# Working Through a Nanobody Against a YokE-like PH Domain

The target is a YokE-like PH domain-containing protein from Chloroflexota, and the sequence shown may be one domain of it. The binder is a nanobody of 124 residues. The structures and the verdicts on binding are both computed estimates of interface quality, with no experiment behind them. Residues are numbered sequentially along each chain.

Target sequence: MGDYNRSTKEISFEQITPDVMQSINQYIEKYNLGDILKDVSQCIISTSEKIKKGLFGGAGPKLLVQTAILTNRWLILADRVDQNAIYIRTMQLSDITVEDYEKSSFYKMIPDTGLNISGMVTDASENGTFFLPLGKDAAGDKFKEAVIRLVQEAKK

Starting binder sequence: QVQLQESGGGLVQAGGSLRLSCAASEHNFSKLVMGWFRQAPGKEREFVAAIGATDGTTYYADSVKGRFTISRDNAKRTQYLQMSSLKPEDTAVYYCAAVKRLETGPTSNFDFYWGQGTQVTVSS

Here is the predicted structure of the unmutated complex.
């Protein structure tokens, strides 16, 4: 569990809240991404609440609410950090690599659940790496496995 | 950006003790989670021990629990691994590890850093 209590639930595309969807649509228009919301495979919402006795001494946000949309070609993330503005990231599955964090070298040192994602995000100037937190639950596991599979398929 | 330098390795007889040190080039050292991994010849790198940032929570691999103690001195920007009751199977290159939480941007990311390693050899 590391520094956060995390949970994930699967939602339908229609259950994405209007303000999140508006932010996603504004981002799509800003970067001229076209119809990236076609062929949605899975949508989730993940909630991460910081615990009092974290390994990092209370560093990091207190609340992260993350909406994710997975299509056959895209991963779209909408992050609300500490109930503030919504931040959007989009990435083509062919442009990234992913690793199950629980299989990474550092899992025993920093216990957590989710995906390490490396590659190019739409509005970035260079490749990067970040952690996608997921609950250790049925929906989190299902989403993790789907991202891994579709990233592999997108590289064929 | 964070550079790690291990010291204290060497040759020791079974049942003996060693203390490894790892100095870090990070002025916010107290914010790092520090740890040790080891790699024996022909084996995968394995976790040994870790110590949390400000609160100092410690974790150990089962194979070393009760024999090894991890600690840190934030004023000296150094972590330590006190190894006691050493066994031949503890022979390995020991790597210092550090994790820095990045607080920029919309997500919590981590930077992971490795030292170059220090050899520990336990003779029977």
């Amino acid at each position: 569990m590391g520094d956060y209590n995390r949970s994930t639930k699967e939602i339908s595309f229609e259950q994405i809240t209007p303000d999140v969807m508006q932010s996603i649509n504004q981002y799509i228009e800003k970067y001229n991404l076209g119809d990236i919301l076609k062929d949605v495979s899975q949508c989730i919402i993940s909630t991460s609440e910081k615990i009092k006795k974290g390994l990092f001494g209370g560093a990091g946000p207190k609340l992260l609410v993350q909406t994710a949309i997975l299509t056959n070609r895209w991963l779209i993330l909408a992050d609300r950090v500490d109930q503030n503005a919504i931040y959007i990231r989009t990435m083509q599955l062919s442009d990234i690599t992913v690793e199950d964090y629980e299989k990474s070298s550092f899992y025993k040192m920093i216990p957590d659940t989710g995906l390490n994602i490396s590659g190019m995000v739409t509005d970035a100037s260079e490749n990067g790496t970040f952690f996608l937190p997921l609950g250790k639950d049925a929906a989190g596991d299902k989403f993790k496995e789907a991202v891994i599979r579709l990233v592999q398929e997108a590289k064929k | 950006q964070v550079q790690l330098q291990e010291s204290g390795g060497g040759l020791v007889q079974a049942g003996g003790s060693l203390r490894l040190s790892c100095a870090a080039s990070e002025h916010n050292f107290s914010k790092l989670v520090m740890g040790w991994f080891r790699q024996a010849p022909g084996k995968e790198r394995e976790f040994v021990a870790a110590i949390g940032a400000t609160d100092g929570t410690t974790y150990y691999a089962d194979s070393v629990k009760g024999r090894f103690t991890i600690s840190r001195d934030n004023a000296k920007r150094t972590q330590y691994l006190q190894m006691s009751s050493l066994k031949p199977e503890d022979t390995a290159v020991y790597y210092c590890a550090a994790v820095k939480r990045l607080e920029t941007g919309p997500t919590s990311n981590f930077d992971f850093y490795w030292g170059q390693g220090t050899q520990v050899t336990v003779s029977s």

The target's site mixes three surfaces: a loop around L55, F56, G60 and P61; a helix offering S105, F106, K108 and M109; and strands carrying D79, Y87, R89, F130 and F131. In the starting binder, CDR1 and CDR2 meet the loop through V33, A53 and Y59, the framework residues F37 and F47 lie on the helix, and CDR3 reaches across all three surfaces. Each step below starts from the parent sequence, meaning the best design so far.

1. R101Y, T107P and F110R, all in CDR3: good idea or bad idea for binding? Good idea; predicted affinity rises, and all three swaps join the parent sequence. Residue 101 gives up a salt bridge with the target's D3 but still covers F56 and A59, now adding G60. P107 trades a hydrogen bond to R89 for contact with P61, L64, D79 and V81. R110 keeps F56 and gains F131 and a salt bridge with D112, though it sits near R6, which is also positive. The new pairing with D112 may help, but the three effects cannot be separated.

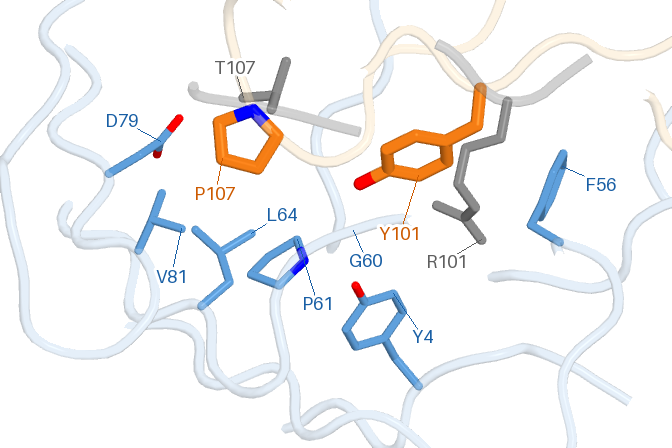
R101Y and T107P in close-up, with the old side chains gray, the new ones orange and the target's Y4, F56, G60, P61, L64, D79 and V81 blue. Dashes in these pictures mark polar contacts in a single prediction; a bond that most other predictions lack is treated as absent in the text.

2. Could you give a verdict on Y59I in CDR2 with A97D and E103K in CDR3: a help, a hindrance, or neither? A hindrance, by prediction, so the parent sequence stays. Y59 touches L55 and M109 and hydrogen-bonds to the backbone of M109; I59 keeps only L55. A97 touches F106 and M109, while D97 keeps only M109. E103 has only a faint contact with A59, and K103 has none that lasts. Placing a charged acid beside the greasy F106 and M109 is a plausible cost, but the swaps came together.

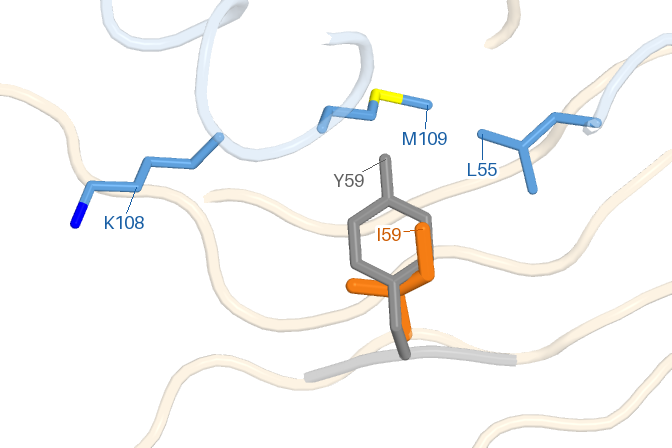
Y59I in close-up, the old binder laid onto the new pose, with the target's L55, K108 and M109.

3. Does the binder bind the target better with Y101F in CDR3? Yes, better, according to the model, and F101 enters the parent sequence. The binder's Y101 lies over F56, A59 and G60; F101 covers the same three and reaches P61 too. Nearby, P106 gains F130, and N109 gains a hydrogen bond to the backbone of T129. A less polar ring may suit this largely nonpolar patch.

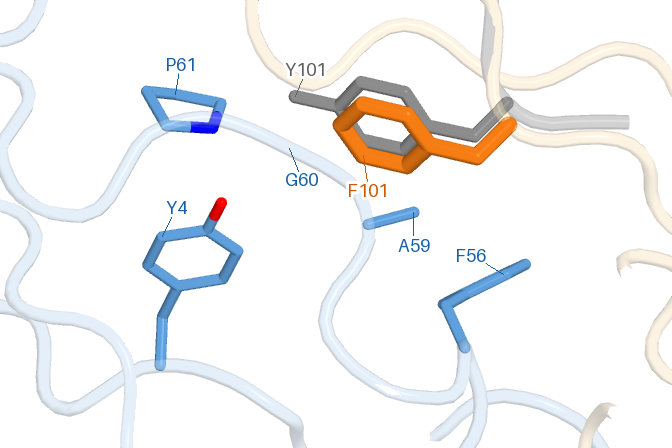
Y101F in close-up, with the target's Y4, F56, A59, G60 and P61.

4. Suppose F101Y, D111L and F112A, all in CDR3, were introduced together. What would happen to binding? It would likely improve, and all three carry forward. Y101 returns with the same four loop contacts that F101 had. D111 has no steady partner, whereas L111 settles on E126 and F130. A112 still touches F106, despite being far smaller than phenylalanine, and its backbone now hydrogen-bonds with that of T129. Some contacts to M109 disappear. Greasy L111 meeting F130 is a likely contributor, though nothing here isolates it.

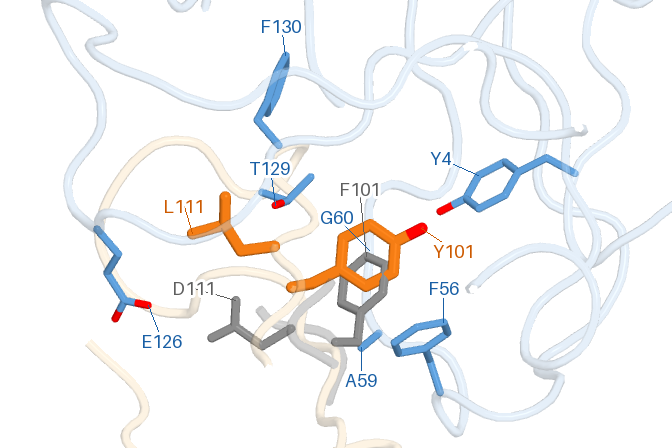
F101Y and D111L in close-up, with the target's Y4, F56, A59, G60, E126, T129 and F130.

5. Give a call on R110E in CDR3: keep, cut, or indifferent? Cut; predicted binding worsens by a large margin, and R110 stays. R110 touches F56 and F131, hydrogen-bonds to the target's Y101, forms a salt bridge with D112 and shares a backbone hydrogen bond with F131. E110 retains only F56. This swap stands alone, so the loss belongs to it. Reversing the charge probably matters most, since an acid cannot pair with the acidic D112.

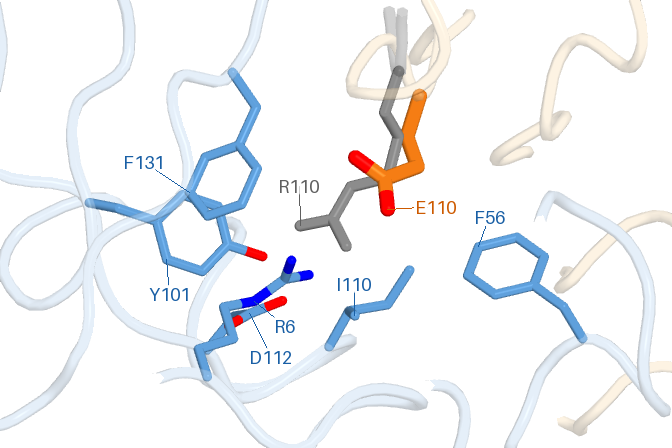
R110E in close-up, with the target's R6, F56, Y101, I110, D112 and F131.

6. Compared with the parent sequence, does the version with P106E, N109D and A112F, all in CDR3, bind better? No; predicted binding declines steeply, and none is kept. P106 rests on Y87, which E106 hardly meets. D109 replaces a hydrogen bond to R89 with a salt bridge. F112 adds the target's Y101, T129 and F131 to the existing F106 contact. On paper, those last two changes look favorable. Elsewhere, S108 loses L64 and its hydrogen bond to D79. Exchanging proline for a charged side chain beside Y87 may hurt, but the blame cannot be divided.

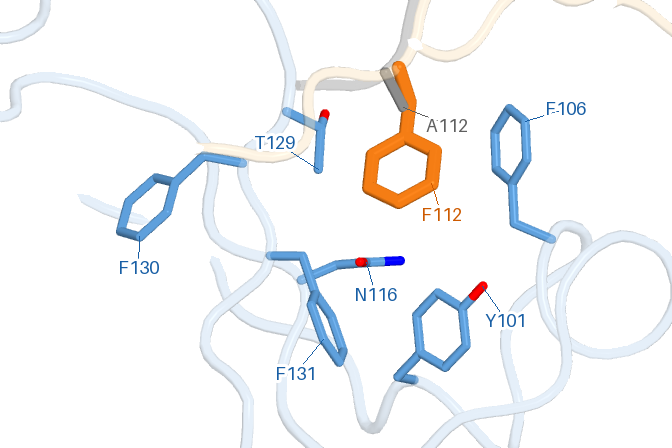
A112F in close-up, with the target's Y101, F106, N116, T129, F130 and F131.

7. T54V in CDR2 with N109D and A112F in CDR3: good idea or bad idea? Bad idea; binding is predicted to drop, and the parent sequence is unchanged. T54 only grazes F56 and G57, and V54 loses even that. D109 forms a salt bridge with R89 but no longer touches F130. F112 again gains contacts with Y101, T129 and F131 on the target, but the backbone hydrogen bond with T129 is gone, as is R110's hydrogen bond to the target's Y101. Losing those polar links may outweigh the larger ring's extra contact.

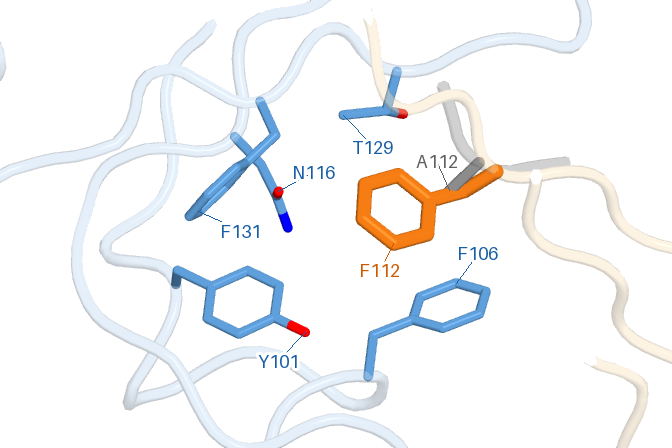
A112F in close-up, with the target's Y101, F106, N116, T129 and F131.

8. What is the verdict on V33F in CDR1 with Y101F and R110Y in CDR3: a help, a hindrance, or neither? A hindrance, and a large one by prediction; all three are dropped. In the parent sequence, V33 touches L55 and F56, Y101 covers the loop from F56 to P61, and R110 pairs with D112. The model cannot place the three new side chains reliably, so their contacts explain little. One safe inference is that a neutral tyrosine at 110 cannot replace arginine's salt bridge.

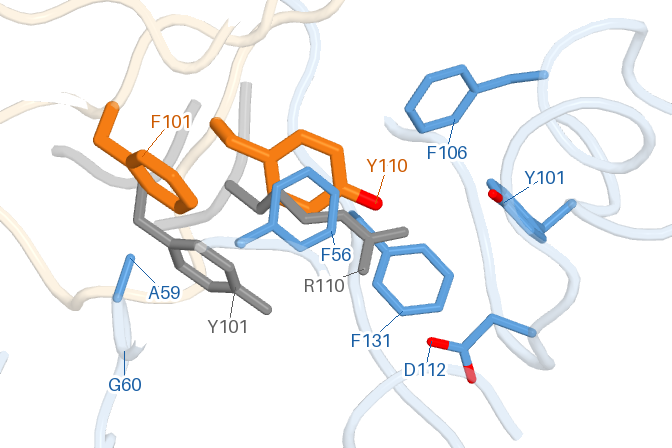
R110Y and Y101F in close-up, with the target's F56, A59, G60, Y101, F106, D112 and F131.

9. Does the binder do better with T54G in CDR2 and N109D and A112F in CDR3? No, worse, the model predicts, and the parent sequence stands. G54 loses T54's faint touch on F56 and G57. D109 has its salt bridge with R89 and still meets F130, but it now lies close to D79, another acid. F112 gains its wider contacts and keeps the backbone hydrogen bond with T129. Repulsion between D109 and D79 could contribute; the contacts do not settle the matter.

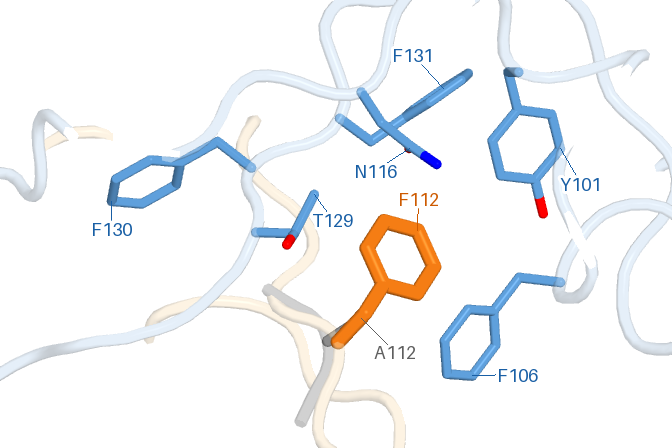
A112F in close-up, with the target's Y101, F106, N116, T129, F130 and F131.

10. Suppose Y59H were introduced into CDR2. What would happen to binding? Probably little change at all, so Y59 remains. Both side chains touch L55, and H59 adds hydrogen bonds to the backbone of K108 and M109. Why those extra bonds bring no predicted gain is not clear from the contacts.

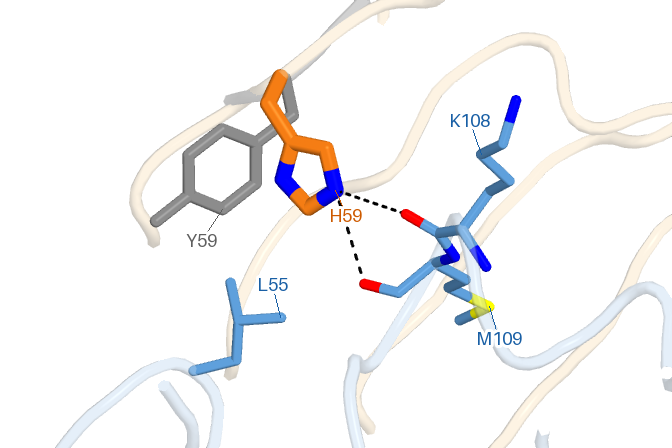
Y59H in close-up, with the target's L55, K108 and M109.

11. Give a call on M34V in CDR1: keep, cut, or indifferent? Indifferent; predicted binding is flat, and M34 stays. Either side chain only brushes M109. Exchanging one nonpolar residue for another at the margin of the interface plausibly has little to change.

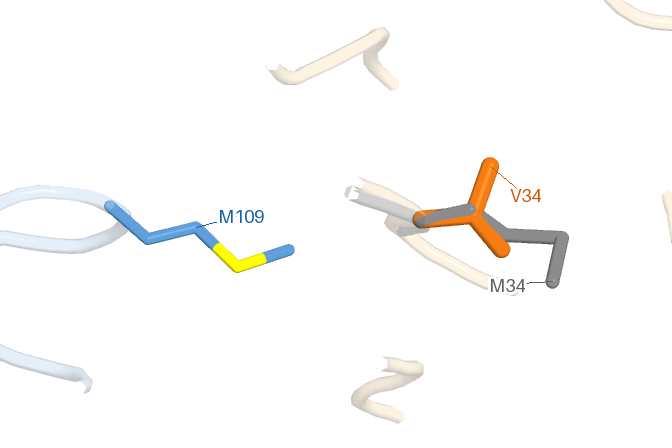
M34V in close-up, with the target's M109.

12. Against the parent sequence, does the version with G35E in CDR1 and K100H and Y101F in CDR3 show improved binding? No, it is predicted to be far weaker, and nothing carries over. The whole binder sits differently on the target, so residue-by-residue comparison is limited. K100 loses its salt bridge with E126, and H100 finds no steady partner. F101 leaves the F56-to-P61 loop for Y87. E35 barely meets G57. Losing the K100 charge pair may matter, but the shifted pose obscures each swap's share.

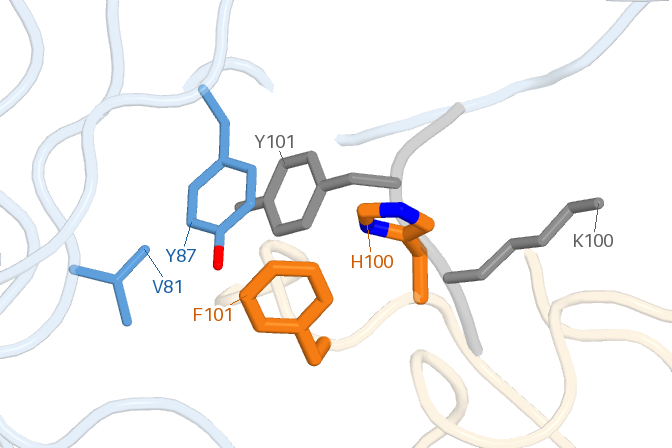
Y101F and K100H in close-up, the old binder laid onto the new pose, with the target's V81 and Y87.

13. Y101K in CDR3: good idea or bad idea for binding? Bad idea; binding is predicted to drop sharply, and Y101 is retained. K101 gains a salt bridge with D3 and still touches F56 and A59, but loses G60 and P61. Y59 also loses L55, P107 loses Y87, and S108 loses its hydrogen bond to D79. As the only swap, it shows that the new charge pair does not compensate in the model, probably because this patch favors an aromatic ring.

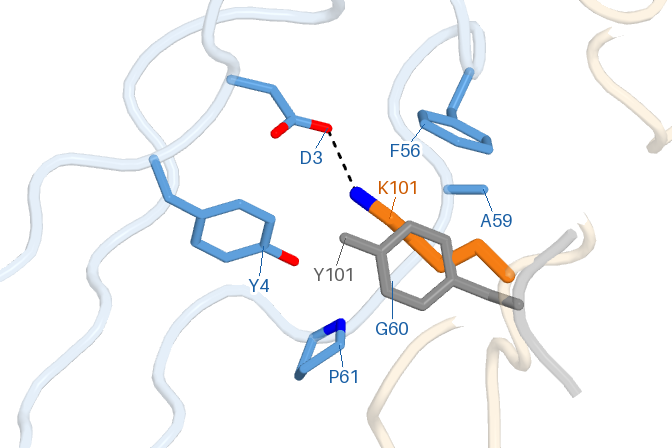
Y101K in close-up, with the target's D3, Y4, F56, A59, G60 and P61.

14. How about Y101F, S108T and R110V, all in CDR3: a help, a hindrance, or neither? A hindrance, with a large predicted loss, so the parent sequence holds. F101 keeps F56, A59 and G60 but not P61. T108 still meets L64, while its hydrogen bond moves from D79 to R89. V110 merely grazes F56 and T129. Valine has no charge for D112, a likely part of the loss, though three swaps share it.

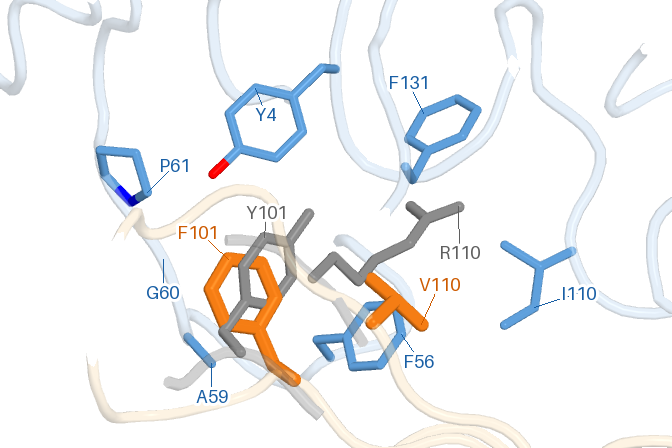
R110V and Y101F in close-up, with the target's Y4, F56, A59, G60, P61, I110 and F131.

15. Does the binder bind better with A97N, Y101R and P107L in CDR3? No, far worse by prediction, and all three are set aside. N97 exchanges F106 for M109. R101 gains a salt bridge with D3 and a hydrogen bond to the backbone of A59, but crowds the like-charged R6 and loses P61. L107 leaves V81 and Y87 for D79, R89 and F130. Replacing an aromatic ring with a positive chain at 101 may again be costly, but the bundle hides its share.

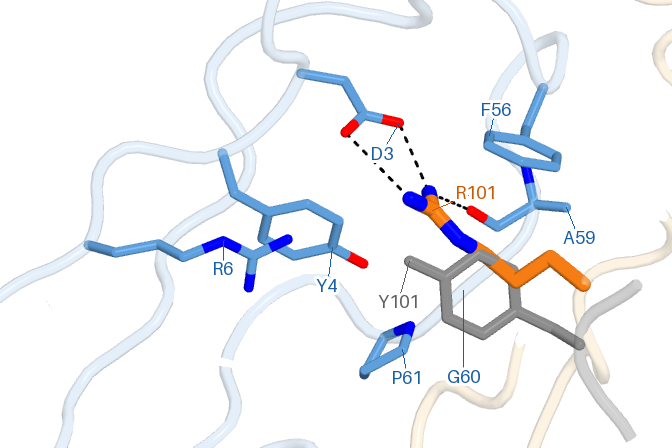
Y101R in close-up, with the target's D3, Y4, R6, F56, A59, G60 and P61.

16. Suppose P106T, R110F and L111A were introduced into CDR3. What would happen to binding? It would probably weaken greatly, and the parent sequence is kept. T106 moves from Y87 to R89. F110 touches the target's Y101 but loses F56, F131 and the salt bridge with D112. A111 has no steady contact where L111 met E126 and F130. Loss of charge at 110 and of greasy bulk at 111 both plausibly count.

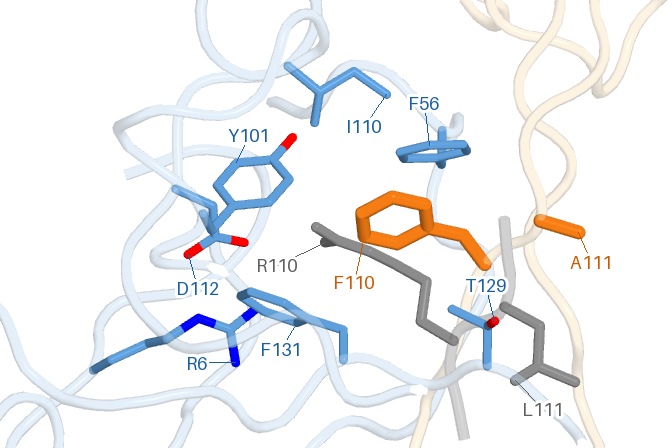
R110F and L111A in close-up, with the target's R6, F56, Y101, I110, D112, T129 and F131.

The overall best is therefore the design reached at step 4, predicted to be far better than the start. It differs by R101Y, T107P, F110R, D111L and F112A.

Final binder sequence: QVQLQESGGGLVQAGGSLRLSCAASEHNFSKLVMGWFRQAPGKEREFVAAIGATDGTTYYADSVKGRFTISRDNAKRTQYLQMSSLKPEDTAVYYCAAVKYLETGPPSNRLAYWGQGTQVTVSS

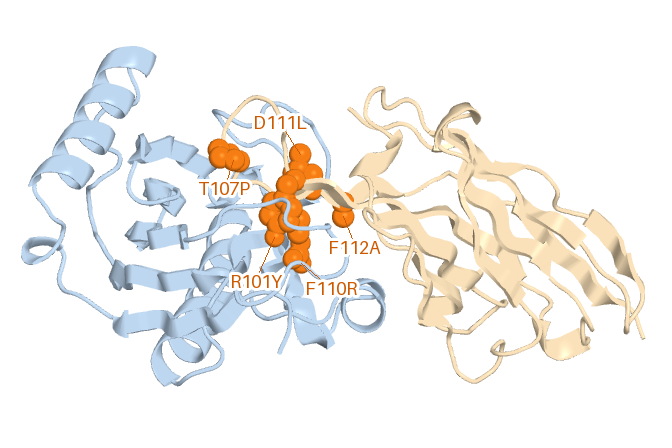
The whole final complex, target pale blue and binder pale orange, with the side chains that differ from the start as orange spheres.

What does this target want from a binder? The predictions favor an aromatic side chain at 101, over F56, A59, G60 and P61. Lysine there fails alone and arginine fails in company, despite pairing with D3; the choice between tyrosine and phenylalanine remains open.

Position 110 favors arginine, which reaches D112 and F131. Glutamate is clearly poor, and tyrosine, valine and phenylalanine all appear in failing bundles. Leucine at 111 suits F130, and prolines at 106 and 107 suit the strand near Y87, though the evidence for these comes from combined swaps.

At 112, small alanine accompanies the best result, while phenylalanine returns only in weaker bundles, even with more contacts. Those bundles also contain N109D, so asparagine at 109 is a cautious preference. Small, nonpolar A97 looks safer than aspartate or asparagine beside F106 and M109, again without an isolated test. K100, paired with E126, is worth keeping on similar terms.

Positions 34 and 59 are more tolerant: M34V and Y59H change little. The main things to avoid are an acid facing D112 and a positive chain in place of the ring at 101. Extra contacts or a new salt bridge alone do not guarantee a better prediction.